Researcher: The target is the ATP synthase F1 epsilon subunit from Pseudomonadota: MKFTLLTPAQQLAETEATYVTVAGEAGDFGVLPGHMPLVSTLRPGGTVSVTDKDGKTETFTVSAGVAEVSPTSVVILAETATRA

The starting nanobody, numbered sequentially along its chain, is: QVQLQESGGGLVQAGGSLRLSCAVSGSTSSIYRIDWYRQAPGKQRELVASLHIFDITLYADSVKGRFTITRDNAKNTVYLQMNSLKPEDTAVYYCHAAAPRSGGIGPPEEYWGQGTQVTVSS

Modelled complex:
């Protein structure tokens, strides 16, 4: 599945992911390829992690924003984000 | 809860310009994405442009550099400025909005306008 992390300033990440974790305001959740469509607001100061097809994991600290999930994609839209 | 009304379609010669408007009303504060889609006769509906929260924009490759999505918060209106129009841009253009589902995490609430016809003649 395609993972994209966007802020108004730049695109911080774009990769093929096998697993994504999201700190949502309603609770933390994990995403695998084929996940049903869902949207969650982000917990400010929480983390988003992405694991690629080689098993390498990147972690980001995010501000307020939204995670948008489809069966083939995860798009994180945040006002600010930093790579851990 | 959210209502979308498109306007600004019409007939224009190739090379011309049009600006579409999408008036947004109802419970608008939770909307995180507003899109323009288009559907030509005999084709599937396709995404043209998206305006996400924080004014993050995305465009289909076929319209990059020619179309611009913007918004006027005072009027609760999203615009699609279409320049350098081609006959291939002829379609019904639809405004679409997405919002989080009430009560937390889940599938987005989606809203569609009725569409506005754009016809580009040679």
């Amino acid at each position: 599945m395609k993972f994209t992390l966007l802020t108004p300033a730049q695109q911080l990440a774009e990769t093929e992911a096998t697993y994504v974790t999201v700190a949502g305001e309603a609770g933390d959740f994990g995403v695998l390829p084929g996940h049903m469509p869902l949207v969650s607001t982000l917990r400010p100061g929480g983390t988003v992690s992405v694991t690629d097809k080689d098993g390498k994991t990147e972690t980001f600290t995010v501000s307020a924003g939204v995670a948008e999930v489809s069966p083939t994609s995860v798009v994180i839209l945040a006002e600010t984000a930093t790579r851990a | 809860q959210v209502q979308l009304q498109e306007s600004g379609g019409g007939l224009v010669q190739a090379g011309g310009s049009l600006r579409l408007s999408c008036a947004v009303s109802g419970s608008t504060s939770s909307i995180y994405r507003i899109d323009w889609y288009r559907q030509a006769p005999g084709k599937q509906r396709e995404l043209v442009a998206s305006l996400h929260i924080f004014d993050i924009t995305l465009y289909a490759d076929s319209v990059k550099g020619r179309f611009t999505i913007t918004r006027d918060n005072a009027k609760n209106t999203v615009y699609l400025q279409m320049n350098s129009l081609k006959p291939e841009d002829t379609a019904v253009y639809y405004c679409h909005a997405a919002a989080p589902r009430s009560g937390g995490i889940g599938p987005p609430e989606e809203y569609w306008g009725q569409g506005t016809q754009v016809t580009v003649s040679s």

Modeller: All structures and outcomes here are computed, not measured by experiment.

Researcher: The binder's Gly106, in CDR3, shares a backbone hydrogen bond with target Val39. Does G106A leave the target more firmly bound in the prediction?

Modeller: No, about as firmly, so the starting design remains the incumbent. The hydrogen bond persists, and binder Pro108 gains contact with Val39. A methyl group apparently fits without adding much.

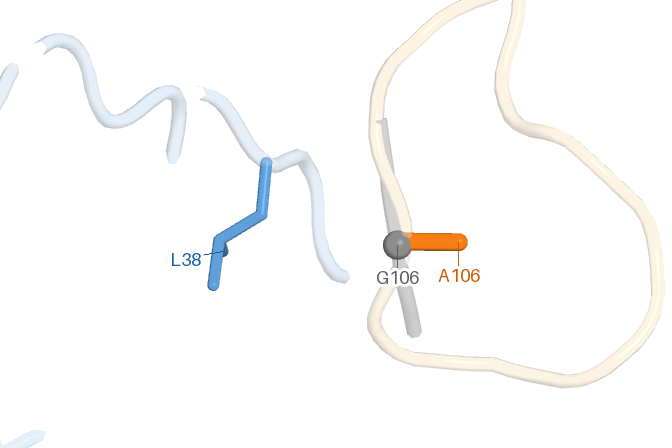
G106A near target Leu38, with the old side chain gray, the new one orange and target residues blue. The close-ups each come from a single predicted structure, whose polar contacts are dashed; the text counts only contacts that most of the models share.

Researcher: Ile53, in the binder's CDR2, rests against target Gly65, Val66 and Leu77. Is I53G predicted to help, or is it a liability?

Modeller: It's a liability. No reliable bound arrangement emerges, so the new contacts are unknown. Glycine probably leaves a hydrophobic patch uncovered and loosens the loop.

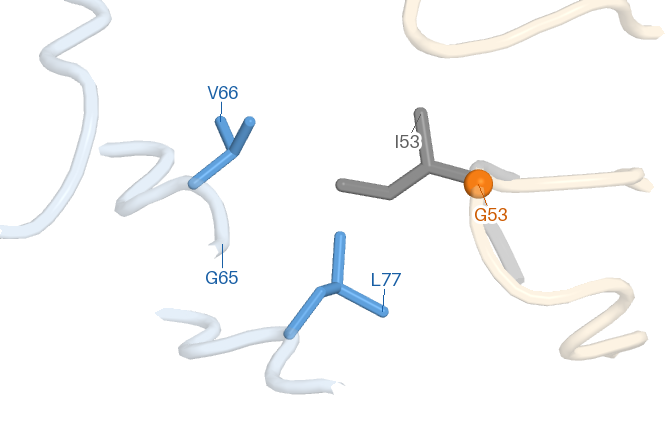
I53G with target Gly65, Val66 and Leu77.

Researcher: The binder's Arg33, in CDR1, forms a salt bridge with target Glu68. Is R33Y predicted to improve on the incumbent?

Modeller: No, it's a large step backward. The binder's placement becomes uncertain, but a neutral tyrosine cannot replace the charge pairing, which is the likely cause.

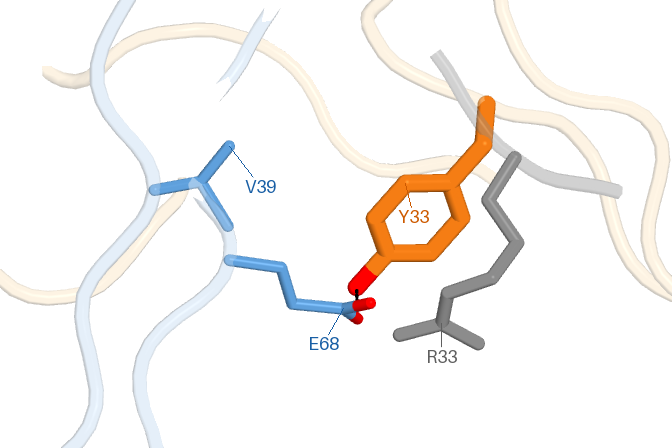
R33Y with target Val39 and Glu68.

Researcher: Its neighbor Tyr32 lies against target Val39, Val66 and Glu68, and hydrogen-bonds to that glutamate. Which is modelled to bind more tightly, Y32S or the incumbent?

Modeller: The incumbent. The variant has no trustworthy docked position. Serine keeps a hydroxyl but presumably lacks the reach and surface of the ring.

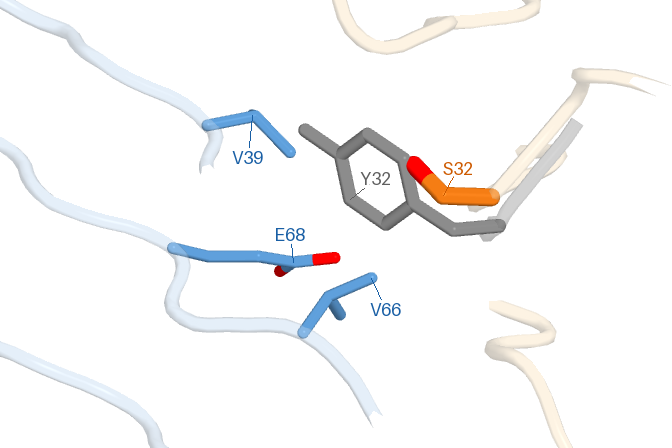
Y32S with target Val39, Val66 and Glu68.

Researcher: His52, in the binder's CDR2, contacts target Leu77. Does H52Y represent an improvement in predicted binding?

Modeller: Yes, and it becomes the incumbent. Tyr52 still meets Leu77, which binder Phe54 now reaches too, while binder Pro108 picks up target Val39. The larger ring may suit leucine better and help seat the neighboring residues.

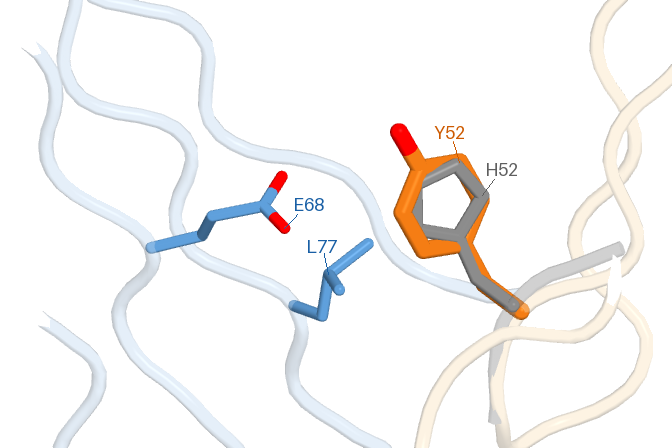
H52Y with target Glu68 and Leu77.

Researcher: The binder's Pro100, in CDR3, sits against target Val39. Is adding P100V a predicted gain, loss or wash?

Modeller: A large gain, so the incumbent now carries H52Y+P100V. Valine keeps the Val39 contact. Further along the loop, Gly104 forms hydrogen bonds with target Thr41, including backbone to backbone, and Pro108 reaches target Pro37. Removing proline's constraint plausibly lets CDR3 settle along the target's strand.

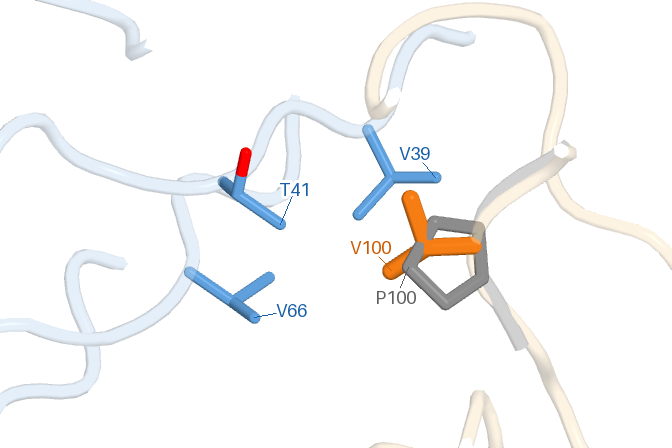
P100V with target Val39, Thr41 and Val66.

Researcher: Next door, binder Ala99 only grazes target Val39. Is the target expected to be held more firmly with A99S?

Modeller: No, about as firmly, and the substitution is not kept. Serine also just brushes Val39, and binder Leu58 gains contact with target Leu6. This peripheral position seems indifferent to an added hydroxyl.

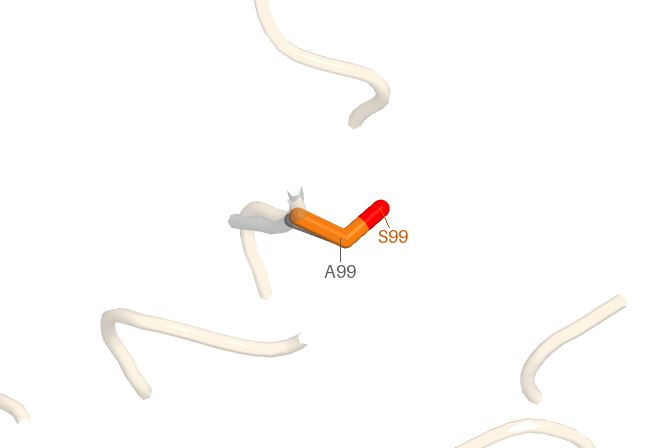
A99S, with no target residue close enough to be drawn.

Researcher: Phe54, in the binder's CDR2, spans target Pro8, Gly65, Leu77, Ala78 and Glu79. Does F54I improve predicted binding or harm it?

Modeller: It harms it. Isoleucine loses Pro8 and Gly65, and binder Ile53 comes away from Gly65, Val66 and Leu77. Binder Tyr52 gains a hydrogen bond to target Glu68, without making up the loss. The flat ring may position this whole stretch of the loop.

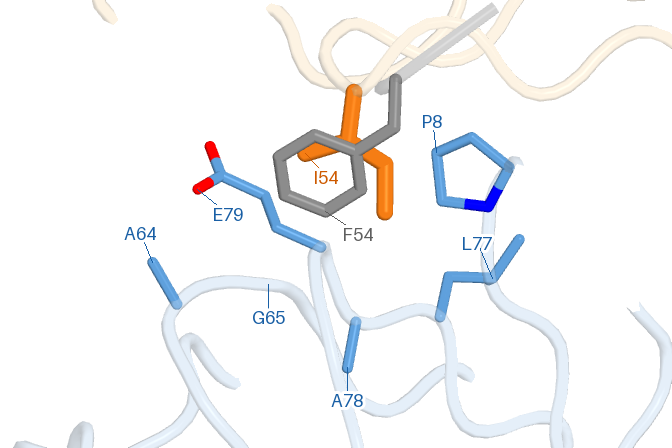
F54I with target Pro8, Ala64, Gly65, Leu77, Ala78 and Glu79.

Researcher: Binder Arg33 still pairs with target Glu68. With H52Y+P100V in place, is R33Y predicted to be an improvement?

Modeller: No, again a large step backward. Tyrosine makes only glancing contact with Glu68. The gains elsewhere apparently cannot cover for the missing salt bridge.

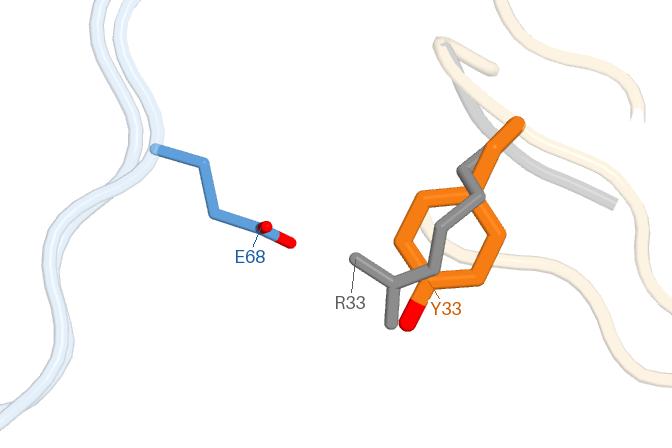
R33Y with target Glu68.

Researcher: Y32N replaces the binder ring that covers target Val39, Val66 and Glu68. Does the variant or the incumbent bind more tightly in the prediction?

Modeller: The incumbent does. Asparagine keeps the Val66 contact and a hydrogen bond to Glu68, but no longer nestles against Val39 or Glu68. That suggests the hydrogen bond is insufficient without the broad surface.

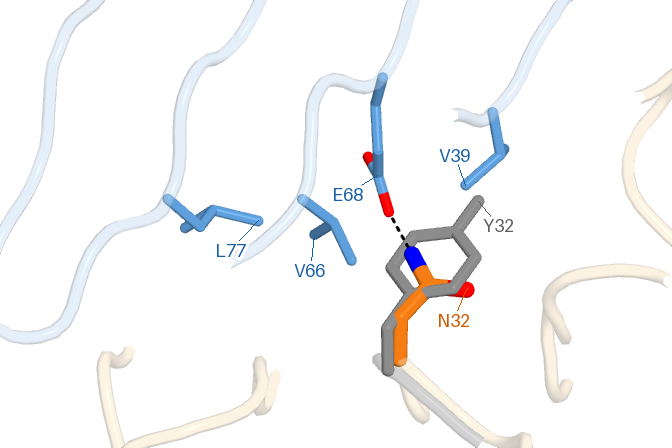
Y32N with target Val39, Val66, Glu68 and Leu77.

Researcher: R33W puts an indole where the binder's arginine pairs with target Glu68. Does that improve computed binding?

Modeller: No, it's a severe regression. Tryptophan lies against Glu68 but forms no salt bridge. As with tyrosine, aromatic bulk seems a poor substitute for positive charge facing a carboxylate.

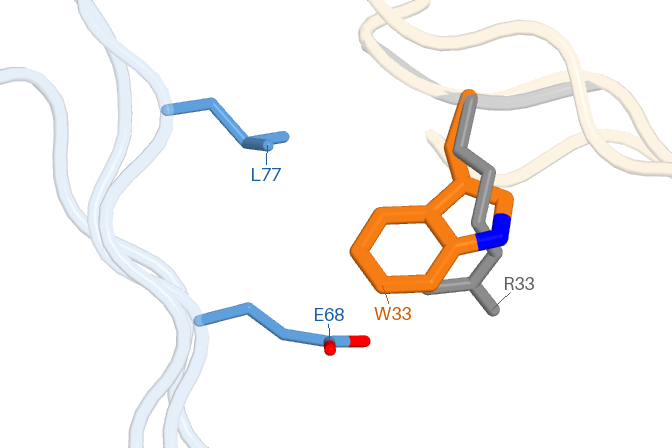
R33W with target Glu68 and Leu77.

Researcher: Back to binder Tyr32, with its contacts to target Val39 and Val66 and its hydrogen bond to Glu68. Y32I: predicted gain, loss or wash?

Modeller: A loss. Isoleucine touches all of those residues but cannot make the hydrogen bond. Taken with asparagine, this suggests the site wants both nonpolar surface and a polar tip, which tyrosine supplies together.

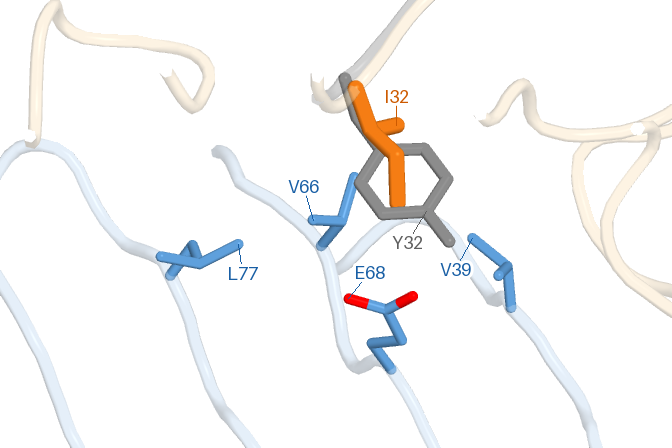
Y32I with target Val39, Val66, Glu68 and Leu77.

Researcher: Ile56, in the binder's CDR2, covers target Leu6, Thr7 and Pro8. Does I56A give a firmer modelled hold than the incumbent?

Modeller: No, a weaker one. Alanine retains only Leu6. It is probably too short to bury the rest of this largely nonpolar stretch.

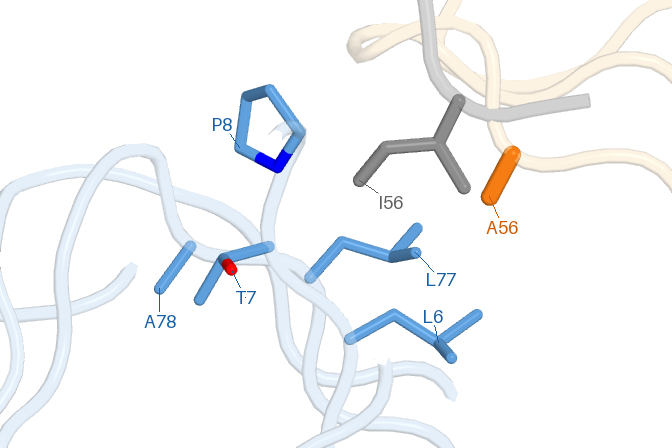
I56A with target Leu6, Thr7, Pro8, Leu77 and Ala78.

Researcher: Binder Phe54 bridges target Pro8, Gly65 and the run from Leu77 to Glu79. Is F54L a predicted benefit or a liability?

Modeller: A liability. Leucine keeps Pro8, Ala78 and Glu79 but loses Gly65 and Leu77. Binder Ile53 also loses Leu77, while Tyr52 again hydrogen-bonds to target Glu68. Hydrophobicity alone seems insufficient without the ring's breadth.

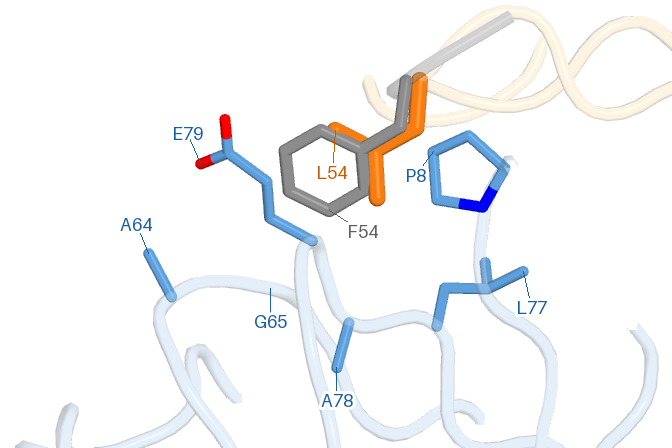
F54L with target Pro8, Ala64, Gly65, Leu77, Ala78 and Glu79.

Researcher: That same phenylalanine touches the target's acidic Glu79 at one side of its patch. Is F54R predicted to improve on the incumbent?

Modeller: No, it's far worse. Arginine makes a salt bridge with Glu79 but abandons the rest of the patch, and binder Ile53 loses target Leu77. New contacts from binder Tyr52 to Glu68 and Leu58 to Leu6 don't rescue it. The charge pair is probably worth much less here than the lost nonpolar burial.

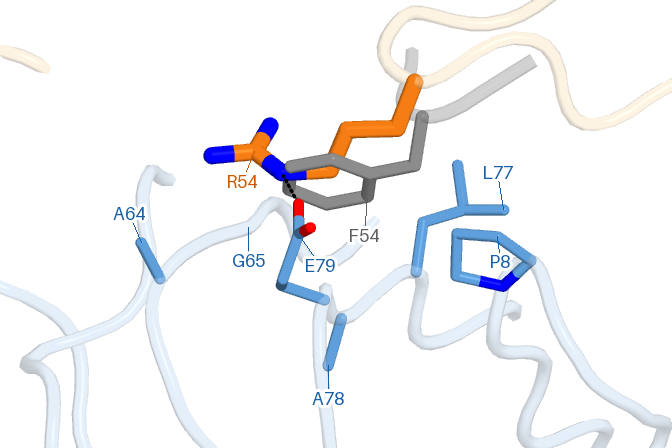
F54R with target Pro8, Ala64, Gly65, Leu77, Ala78 and Glu79.

Researcher: Binder Gly106 holds target Val39 through its backbone. Between G106W and the incumbent, which has the tighter predicted binding?

Modeller: The incumbent, by a wide margin. The Val39 bond survives and binder Leu58 reaches target Leu6, but binder Gly104 loses its bonds to Thr41, and Pro108 leaves Pro37. The bulky indole likely displaces CDR3 from the strand.

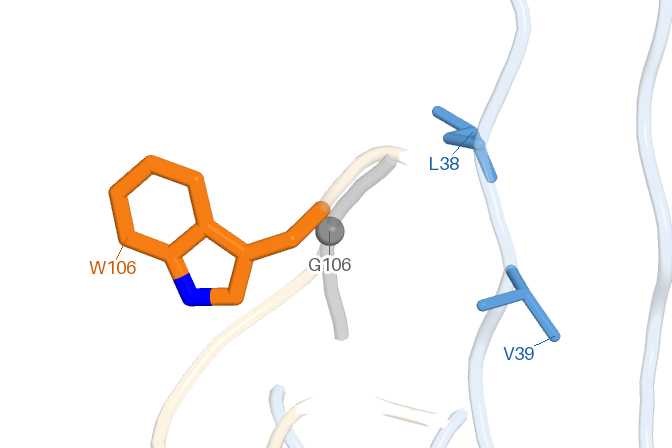
G106W with target Leu38 and Val39.

Researcher: G106E puts a charge at that same backbone link to target Val39. Is predicted binding improved?

Modeller: No, it regresses. Again the Val39 bond holds and Leu58 meets Leu6, but binder Gly104 lets go of target Thr41, and binder Ile105 loses target Ser40. Since alanine is tolerated in the starting design, side chains much larger than a methyl may disturb the loop.

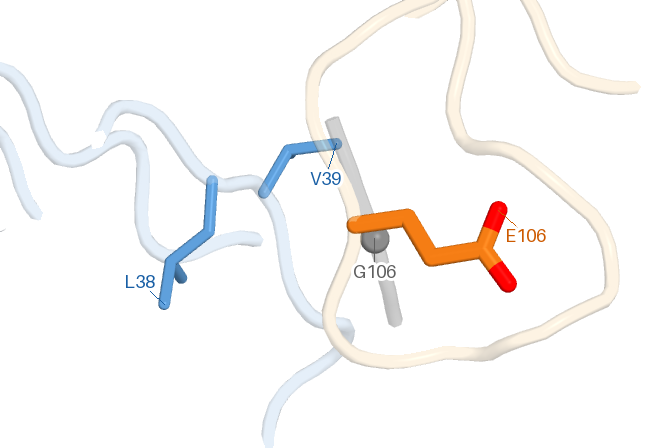
G106E with target Leu38 and Val39.

Researcher: F54T swaps the binder's ring over target Pro8, Gly65, Leu77, Ala78 and Glu79 for a small polar group. Predicted gain, loss or wash?

Modeller: A large loss. Threonine keeps only Ala78 and Glu79, and binder Ile53 loses Gly65, Val66 and Leu77, although Tyr52 now touches and hydrogen-bonds to target Glu68. Both polar replacements fare worse than the aliphatic ones, which points to a need for broad hydrophobic cover.

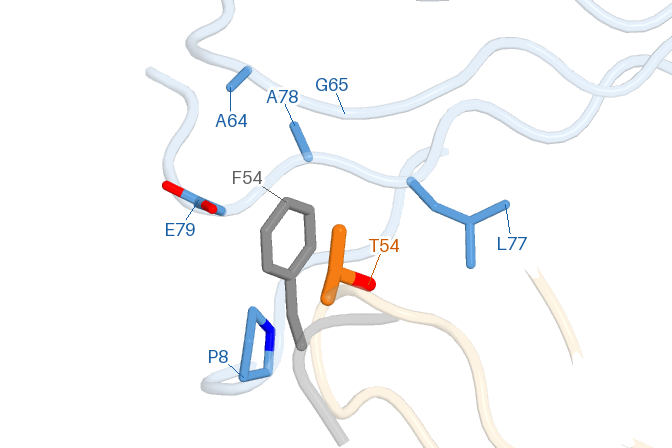
F54T with target Pro8, Ala64, Gly65, Leu77, Ala78 and Glu79.

Researcher: Which design is best overall?

Modeller: H52Y+P100V, which has a confidently modelled interface and is predicted to bind far better than the start: QVQLQESGGGLVQAGGSLRLSCAVSGSTSSIYRIDWYRQAPGKQRELVASLYIFDITLYADSVKGRFTITRDNAKNTVYLQMNSLKPEDTAVYYCHAAAVRSGGIGPPEEYWGQGTQVTVSS

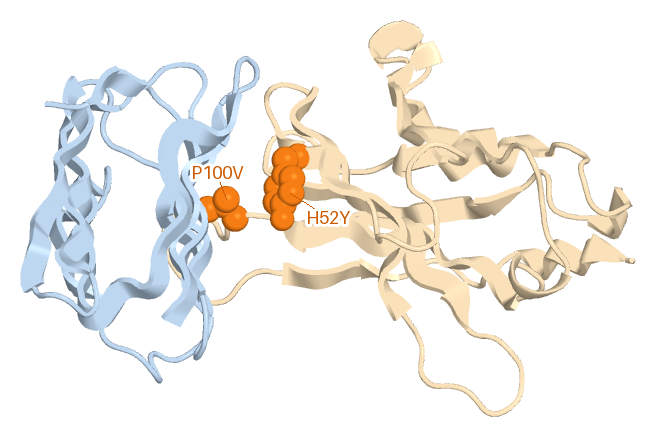
The final complex, with the target pale blue, the binder pale orange and the side chains that differ from the start as orange spheres.

Researcher: What does this target want from a binder?

Modeller: The predictions favor nonpolar cover combined with a few well-placed polar links. In CDR1, that means a positive charge at 33 facing target Glu68, and tyrosine at 32 to cover Val39 and Val66 while hydrogen-bonding to that glutamate. In CDR2, they favor tyrosine at 52, isoleucine at 53 and a broad aromatic ring at 54 around target Leu77, with a substantial hydrophobic side chain at 56 over Leu6 to Pro8. In CDR3, they favor valine over proline at 100 and a tiny residue at 106, with the loop's backbone bonded to target Val39 and Thr41.

They disfavor trading Arg33's charge for an aromatic ring, shrinking the CDR2 hydrophobes, giving up Phe54's coverage for a salt bridge, and placing long or bulky side chains at 106.